Engineer: The target is asparagine synthase (glutamine-hydrolyzing) from Candidatus Egerieicola pullicola, possibly a single domain of it: MRQKRPIPAKTADKKKLGFPVPVRAWLRDEQYAGVVRKAFNTPAAEQFFRTKELNAMLDQHISGKRDNWRQIWCIFMFLVWYDEYFVKR

The starting binder is a nanobody, numbered sequentially along its chain: EVQLQASGGGLVQAGGSLRLSCAASRSISSAPLVGWYRQAPGKQRELVASISYNDDTDYPDSVKGRFAISRDNAENTVYLQMNSLKPEDTAVYYCNTLYSDARIFWGQGTQVTVSS

The predicted pose of the binder on its target:
């Protein structure tokens, strides 16, 4: 099988080696942004955060108005961890 | 370091089915997002299926109802069941995983060719 990689960066394979991938960038990808938005609107998110503020933070990042990637990622990872914790009860 | 090995591609007649597999060397049980992408010659890479940490799935309209993503956490493997295949599904298919440390890993692609 011949793989063709018309991707803009010739280092795409090197991302499997743990090179930093700009979370900043793929938080603007609809598929990733959609997953984060669903997580930000769960009962768990409502329990710990003001979800209106979470959604505003995400919207501002996607539009490019503000670079909120660290805050978004930190909150998202907490919500993923919280979900895992309750699954393991 | 994480390795993703995609397999299961091949040549199939229109209307047929294929099941792609993506075996990960690191646990996927709580990976925030796992996805399948495809890239046809002369086209941009596009997402065709994703599955999140809580098993929510997502598909673009072009494959919805025909493709199904699933995962087996015990085997660290993600699957893409492709049914009712069409010639326009011909592409190289790639899997990727996003892990909790904000790292994305890509597998090598597997060729899917759908003949009319």

Analyst: Every structure and binding effect here is computed, not measured.

Engineer: The binder's R103, in CDR3, hydrogen-bonds to the backbone of target G18. Is R103Q predicted to bind more firmly than the starting design?

Analyst: No, about as firmly. Glutamine finds no lasting partner and the binder repositions, so that hydrogen bond seems dispensable. The starting sequence remains the working design.

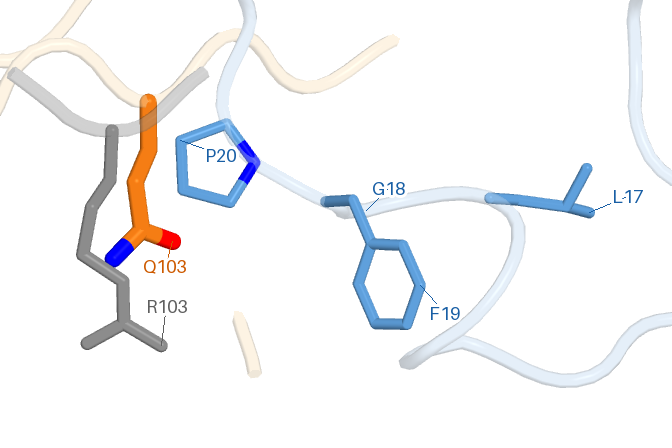
R103Q near target L17, G18, F19 and P20, with the old side chain gray, the new one orange and target residues blue. Throughout, dashed lines are the polar contacts of just the one model drawn; the description keeps to bonds found in a majority of the models.

Engineer: L98, also in CDR3, rests against the target's W26 and Y32. Does L98D help or hurt?

Analyst: It hurts predicted binding, and no reliable binding arrangement emerges. Burying a charge against aromatic rings is probably costly. Leucine stays.

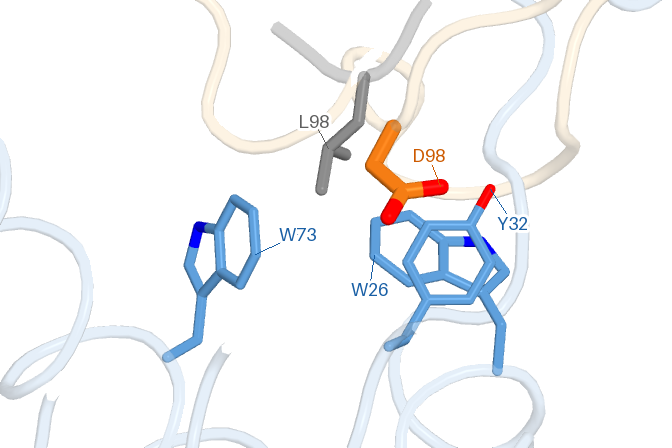
L98D overlaid on the earlier pose, with target W26, Y32 and W73.

Engineer: S50, in CDR2, only grazes target Q31. Tell me whether S50G affects binding.

Analyst: It seems to: predicted binding weakens, and the binder's placement becomes uncertain. So faint a contact doesn't explain that, though glycine might loosen the strand supporting CDR2. Serine stays.

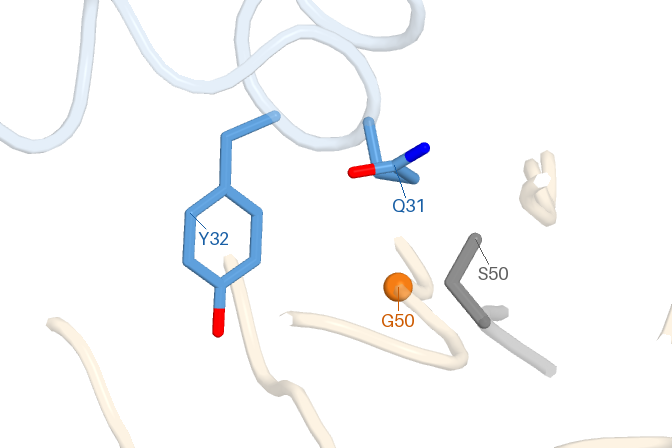
S50G beside target Q31 and Y32.

Engineer: L33, in CDR1, lies against target Y32 and V35. Is the effect of L33F on affinity positive, negative or null?

Analyst: Null, as modelled. The ring meets target W26 and V35, and the binder shifts, gaining contacts that include a salt bridge from its D58 to target K38. These bring no clear benefit, so leucine stays.

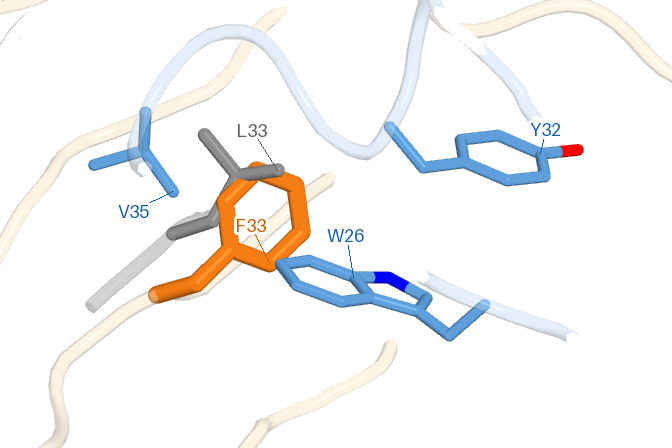
L33F with target W26, Y32 and V35.

Engineer: S100, in CDR3, brushes target W73 and M77. What would you anticipate from S100R?

Analyst: A predicted improvement. Arginine lies along target M77 and V80, while binder S30 and Y37 gain hydrogen bonds to target E84 and Y32, respectively. Those bonds or the added packing could be responsible. S100R joins the working design.

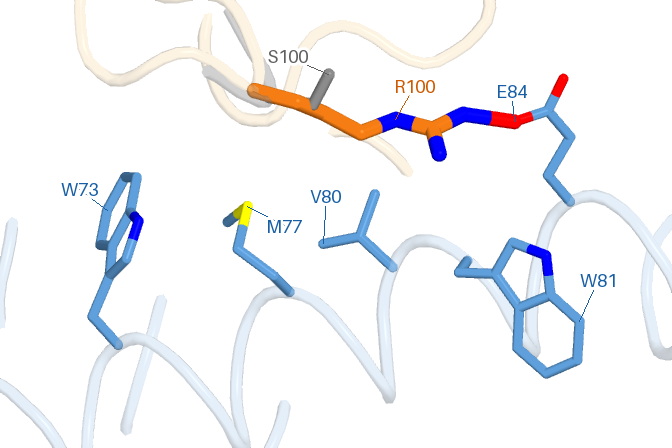
S100R among target W73, M77, V80, W81 and E84.

Engineer: The binder's A102, in CDR3, touches target W73 and shares a backbone hydrogen bond with V21. I'm curious whether A102G holds the target more firmly than the working design does.

Analyst: No, about as firmly in the prediction. Glycine's backbone bonds to target W26 and the pose moves. Binder N96 gains a hydrogen bond to target Y32 while binder Y37 loses one, suggesting an even trade. Alanine is retained.

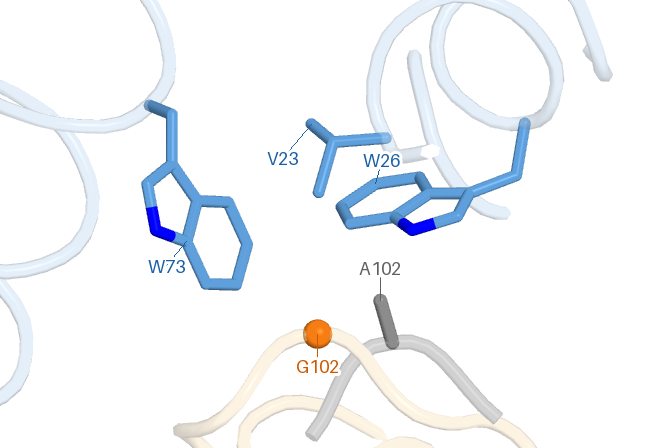
A102G near target V23, W26 and W73.

Engineer: Y53, in CDR2, nestles against target A39, F76, V80 and D83, with a backbone hydrogen bond to K88. Binder R100 contacts target M77 and V80. Does Y53E+R100N help or hurt?

Analyst: It hurts predicted binding badly, leaving no dependable complex, and is rejected. Glutamate would bring a negative charge to a largely nonpolar patch beside target D83, but this pair can't separate the two substitutions.

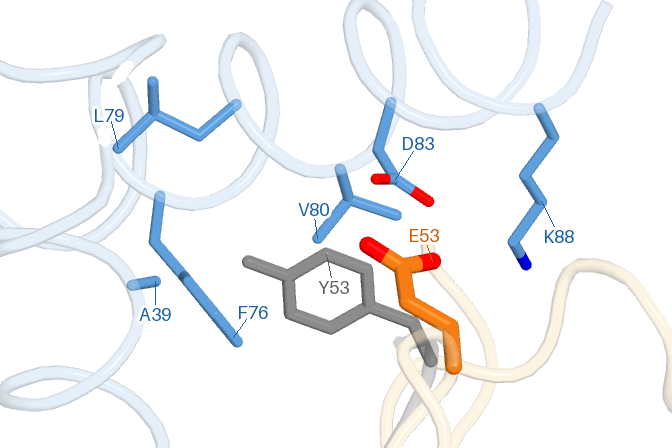
Y53E overlaid on the earlier pose, with target A39, F76, V80, D83 and K88.

Engineer: Binder L98 now sits against target V21 and W26. Tell me whether L98F affects binding.

Analyst: It appears to: modelled binding weakens, with no well-defined pose. Since aspartate also does worse, this site probably needs both nonpolar character and roughly leucine's size and shape. Leucine stays.

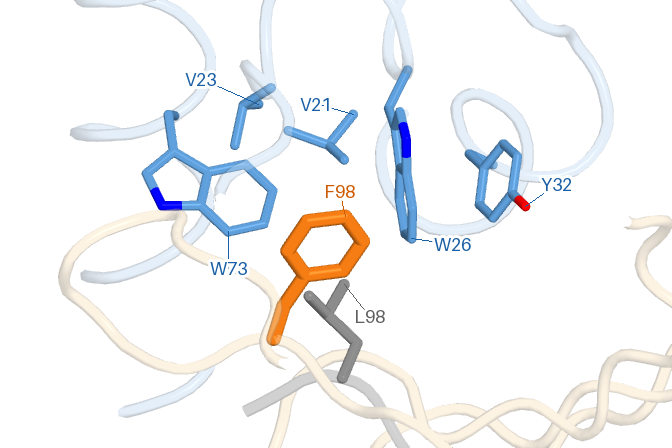
L98F among target V21, V23, W26, Y32 and W73.

Engineer: Binder Y53 still spans target A39, F76, V80 and D83. Is the effect of Y53V positive, negative or null?

Analyst: Strongly negative, by prediction, and the binder has no convincing placement. Valine is nonpolar but probably too short to cover the surface the ring does. Tyrosine stays.

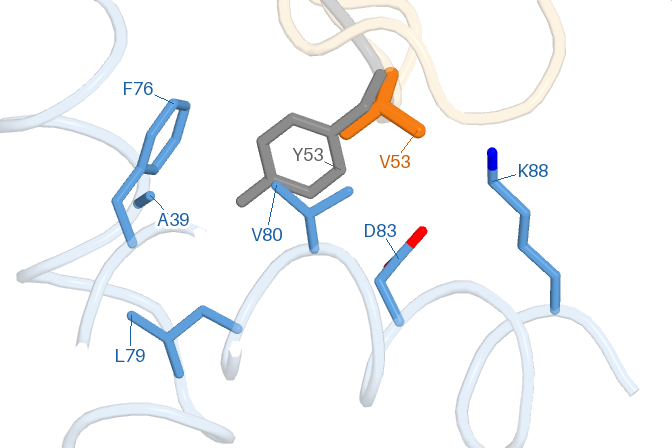
Y53V overlaid on the earlier pose, with target A39, F76, V80, D83 and K88.

Engineer: S52, in CDR2, skims target V35, and binder A102 still meets target V21 and W73. What would you expect from S52A+A102G?

Analyst: An improvement in predicted binding. A52 still only skims V35. The pose shifts, G102 bonds to target W26 through its backbone, and binder N96 bonds to target Y32. A102G alone was neutral with similar gains, so S52A seems to contribute, alone or in combination, though its contacts don't show how. Both join the working design.

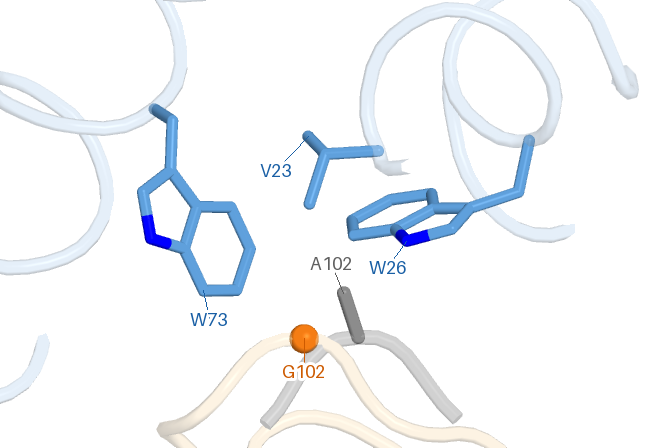
A102G, from the S52A+A102G variant, near target V23, W26 and W73.

Engineer: Binder Y53 now also reaches target V35, and binder L98 rests on target W26 and Y32. Does Y53F+L98F leave the target more firmly bound?

Analyst: No, far less firmly in the prediction, with no trustworthy pose. L98F was already unfavorable alone, so this doesn't establish whether the tyrosine hydroxyl matters. Neither is kept.

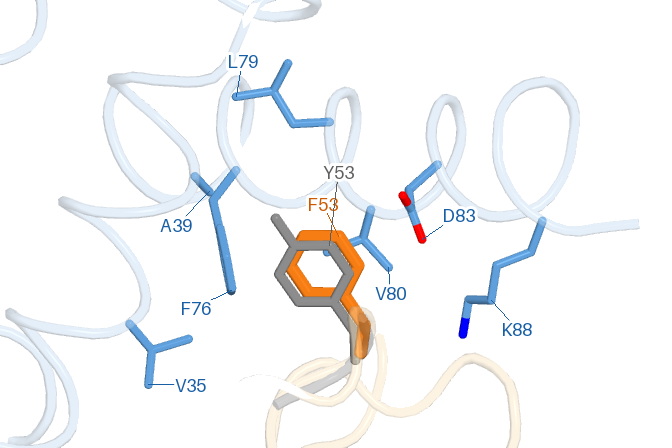
Y53F, from the Y53F+L98F variant, with target V35, A39, F76, V80 and D83.

Engineer: S30, in CDR1, lightly touches target V80 and E84, while I104, in CDR3, lies against target V21, W26 and Y32. Does S30G+I104N help or hurt?

Analyst: It hurts, as computed. G30 keeps the same faint contacts, and N104 trades nonpolar packing for a hydrogen bond to target Y32. That trade is a plausible cause, but a more flexible CDR1 could contribute too. The working design stands.

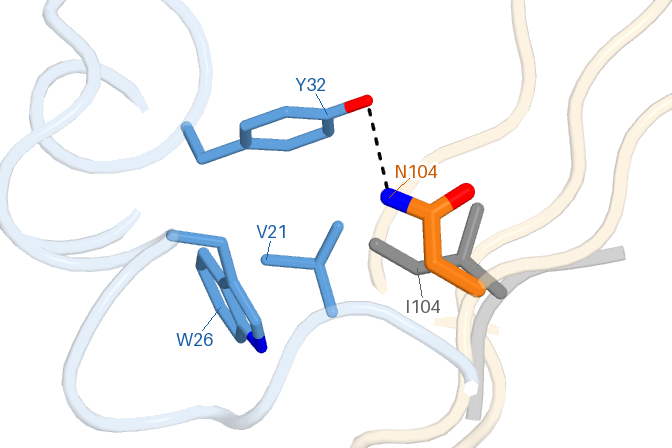
I104N, from the S30G+I104N variant, with target V21, W26 and Y32.

Engineer: Binder L98 contacts target W26 and Y32, and binder R100 now touches target M77 and forms a salt bridge with E84. Tell me whether L98S+R100E affects binding.

Analyst: It seems to: predicted binding weakens sharply, and no stable arrangement is evident. Serine would leave the aromatic patch uncovered, and glutamate could repel E84. Either might be responsible, and both are discarded.

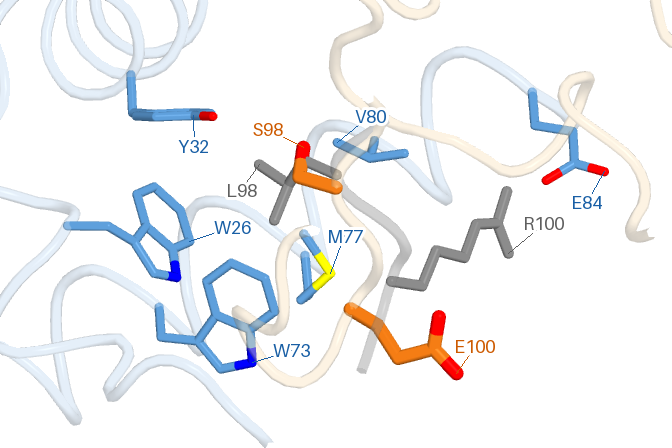
L98S+R100E overlaid on the earlier pose, with target W26, Y32, W73, M77, V80 and E84.

Engineer: The backbone of binder G102 hydrogen-bonds to target W26. Is the effect of G102L positive, negative or null?

Analyst: The predicted effect is strongly negative, and the pose becomes unreliable. Alanine and glycine have both been tolerated, so leucine is probably too bulky where the loop approaches the target so closely. Glycine stays.

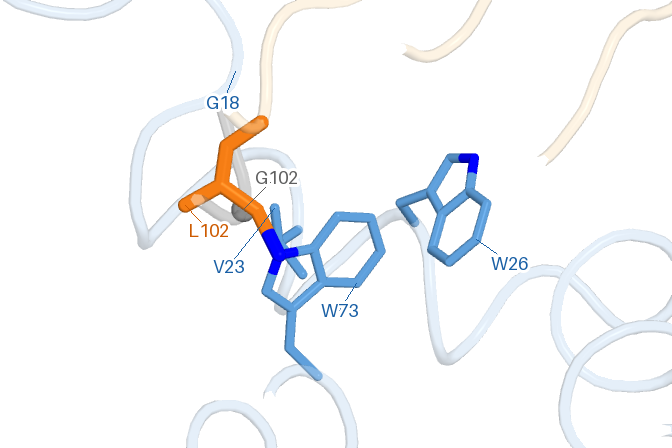
G102L near target G18, V23, W26 and W73.

Engineer: P32, in the binder's CDR1, touches target F76. What outcome would you anticipate from P32L?

Analyst: Better predicted binding. Leucine reaches across target W73, F76, M77 and V80, likely filling a nonpolar patch that proline covered only partly. The gain comes despite binder Y53 losing contact with target A39 and K88. P32L joins the working design.

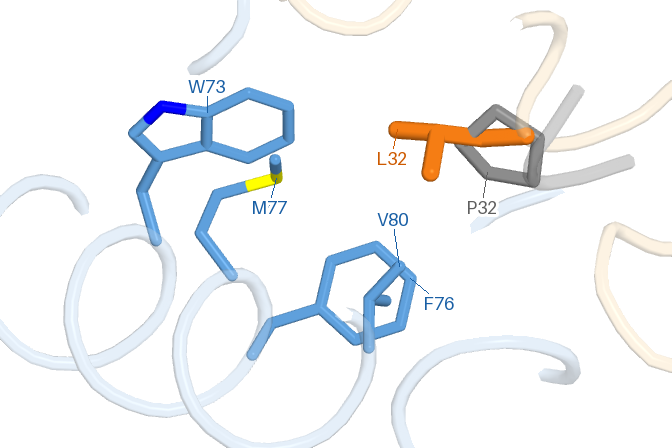
P32L against target W73, F76, M77 and V80.

Engineer: With binder L32 covering those residues, I'm curious whether L32A binds more firmly than the working design.

Analyst: No, it is expected to bind much less firmly. Alanine retains only target F76. That suggests leucine's benefit comes from its reach and bulk, more than from simply removing proline. Leucine stays.

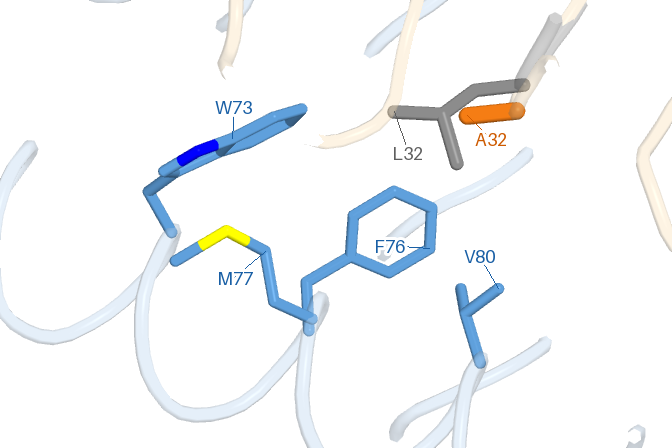
L32A against target W73, F76, M77 and V80.

Engineer: Next door, binder L33 still leans on target Y32 and V35. Does L33M help or hurt?

Analyst: Neither, according to the prediction. Methionine keeps the same partners, although binder F105 and Q108 lose contact with target G18 and L17. Together with the phenylalanine result, this suggests several large nonpolar residues fit here. Leucine is retained.

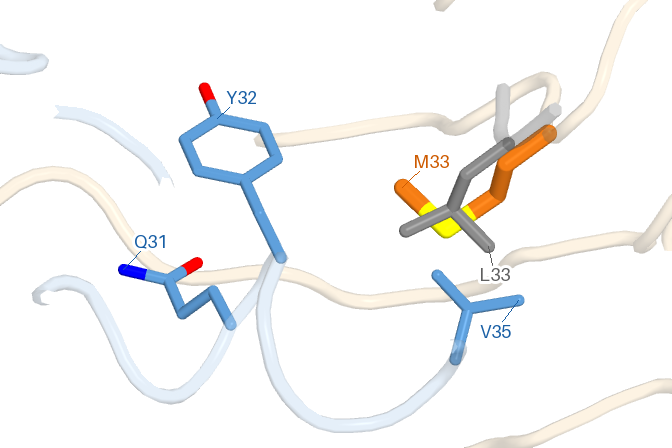
L33M beside target Q31, Y32 and V35.

Engineer: Binder R100 still contacts target M77 and pairs with E84. Tell me whether R100N alone affects binding.

Analyst: It seems to: predicted binding improves. Asparagine only grazes target W73 and M77, the salt bridge is gone and the pose shifts, so the contacts don't explain the gain. It does make Y53E the likelier cause of the earlier Y53E+R100N decline, though the background has changed. R100N joins the working design.

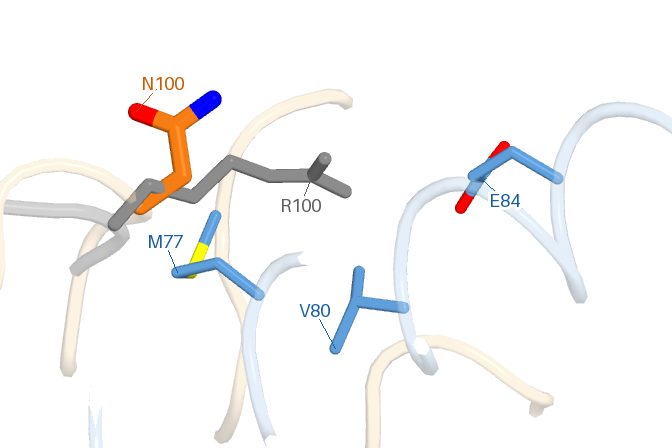
R100N near target M77, V80 and E84.

Engineer: Binder N100 sits at the edge of target W73 and M77. Is the effect of N100S, restoring the original residue, positive, negative or null?

Analyst: Negative, as modelled. Serine makes the same slight contacts, and the pose shifts again. Asparagine may favor a better loop shape, but the contacts offer no explanation. It stays.

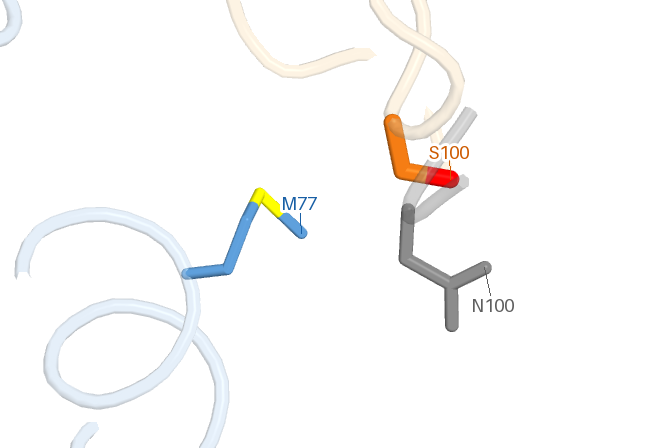
N100S beside target M77.

Engineer: Which design is best overall?

Analyst: The one carrying P32L+S52A+S100N+A102G relative to the start. It is predicted to bind far better, with a confidently modelled interface. Its sequence is: EVQLQASGGGLVQAGGSLRLSCAASRSISSALLVGWYRQAPGKQRELVASIAYNDDTDYPDSVKGRFAISRDNAENTVYLQMNSLKPEDTAVYYCNTLYNDGRIFWGQGTQVTVSS

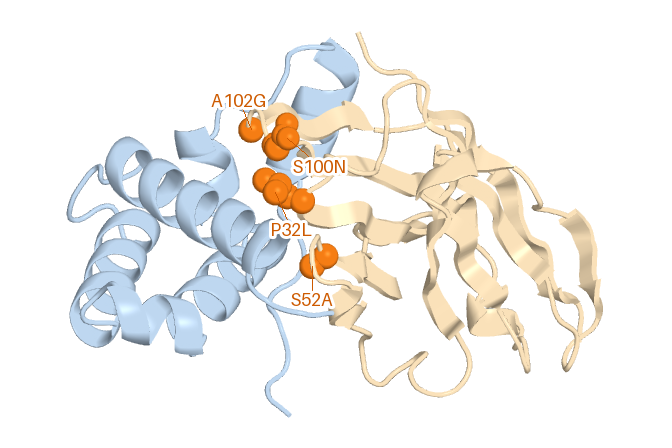
The whole final complex, with the target pale blue, the binder pale orange and side chains that differ from the start as orange spheres.

Engineer: What does this target want from a binder?

Analyst: The predictions favor nonpolar side chains fitted to two largely helical patches. On the target's W73, F76 and V80 patch, they favor leucine at binder position 32, with the ring of binder Y53 alongside, spanning target V35, F76, V80 and D83. On the target's W26 and Y32 patch, they favor leucine at 98 and, less certainly, isoleucine at 104. Binder position 33 accepts leucine, methionine or phenylalanine.

Position 102 should stay small, with glycine's backbone bonding to target W26 and alanine accompanying it at 52. Asparagine is preferred at 100 and serine over glycine at 50, for reasons the contacts leave open. Around this core, binder N96, Y37 and D56 make polar contacts with target Y32, Q31 and K38, respectively, though their importance is untested.

The predictions argue against shrinking binder positions 32 or 53, putting charge or an aromatic ring at 98, and adding bulk at 102. They also caution against judging by polar contacts alone, since a design can gain or lose a salt bridge without its predicted binding following suit.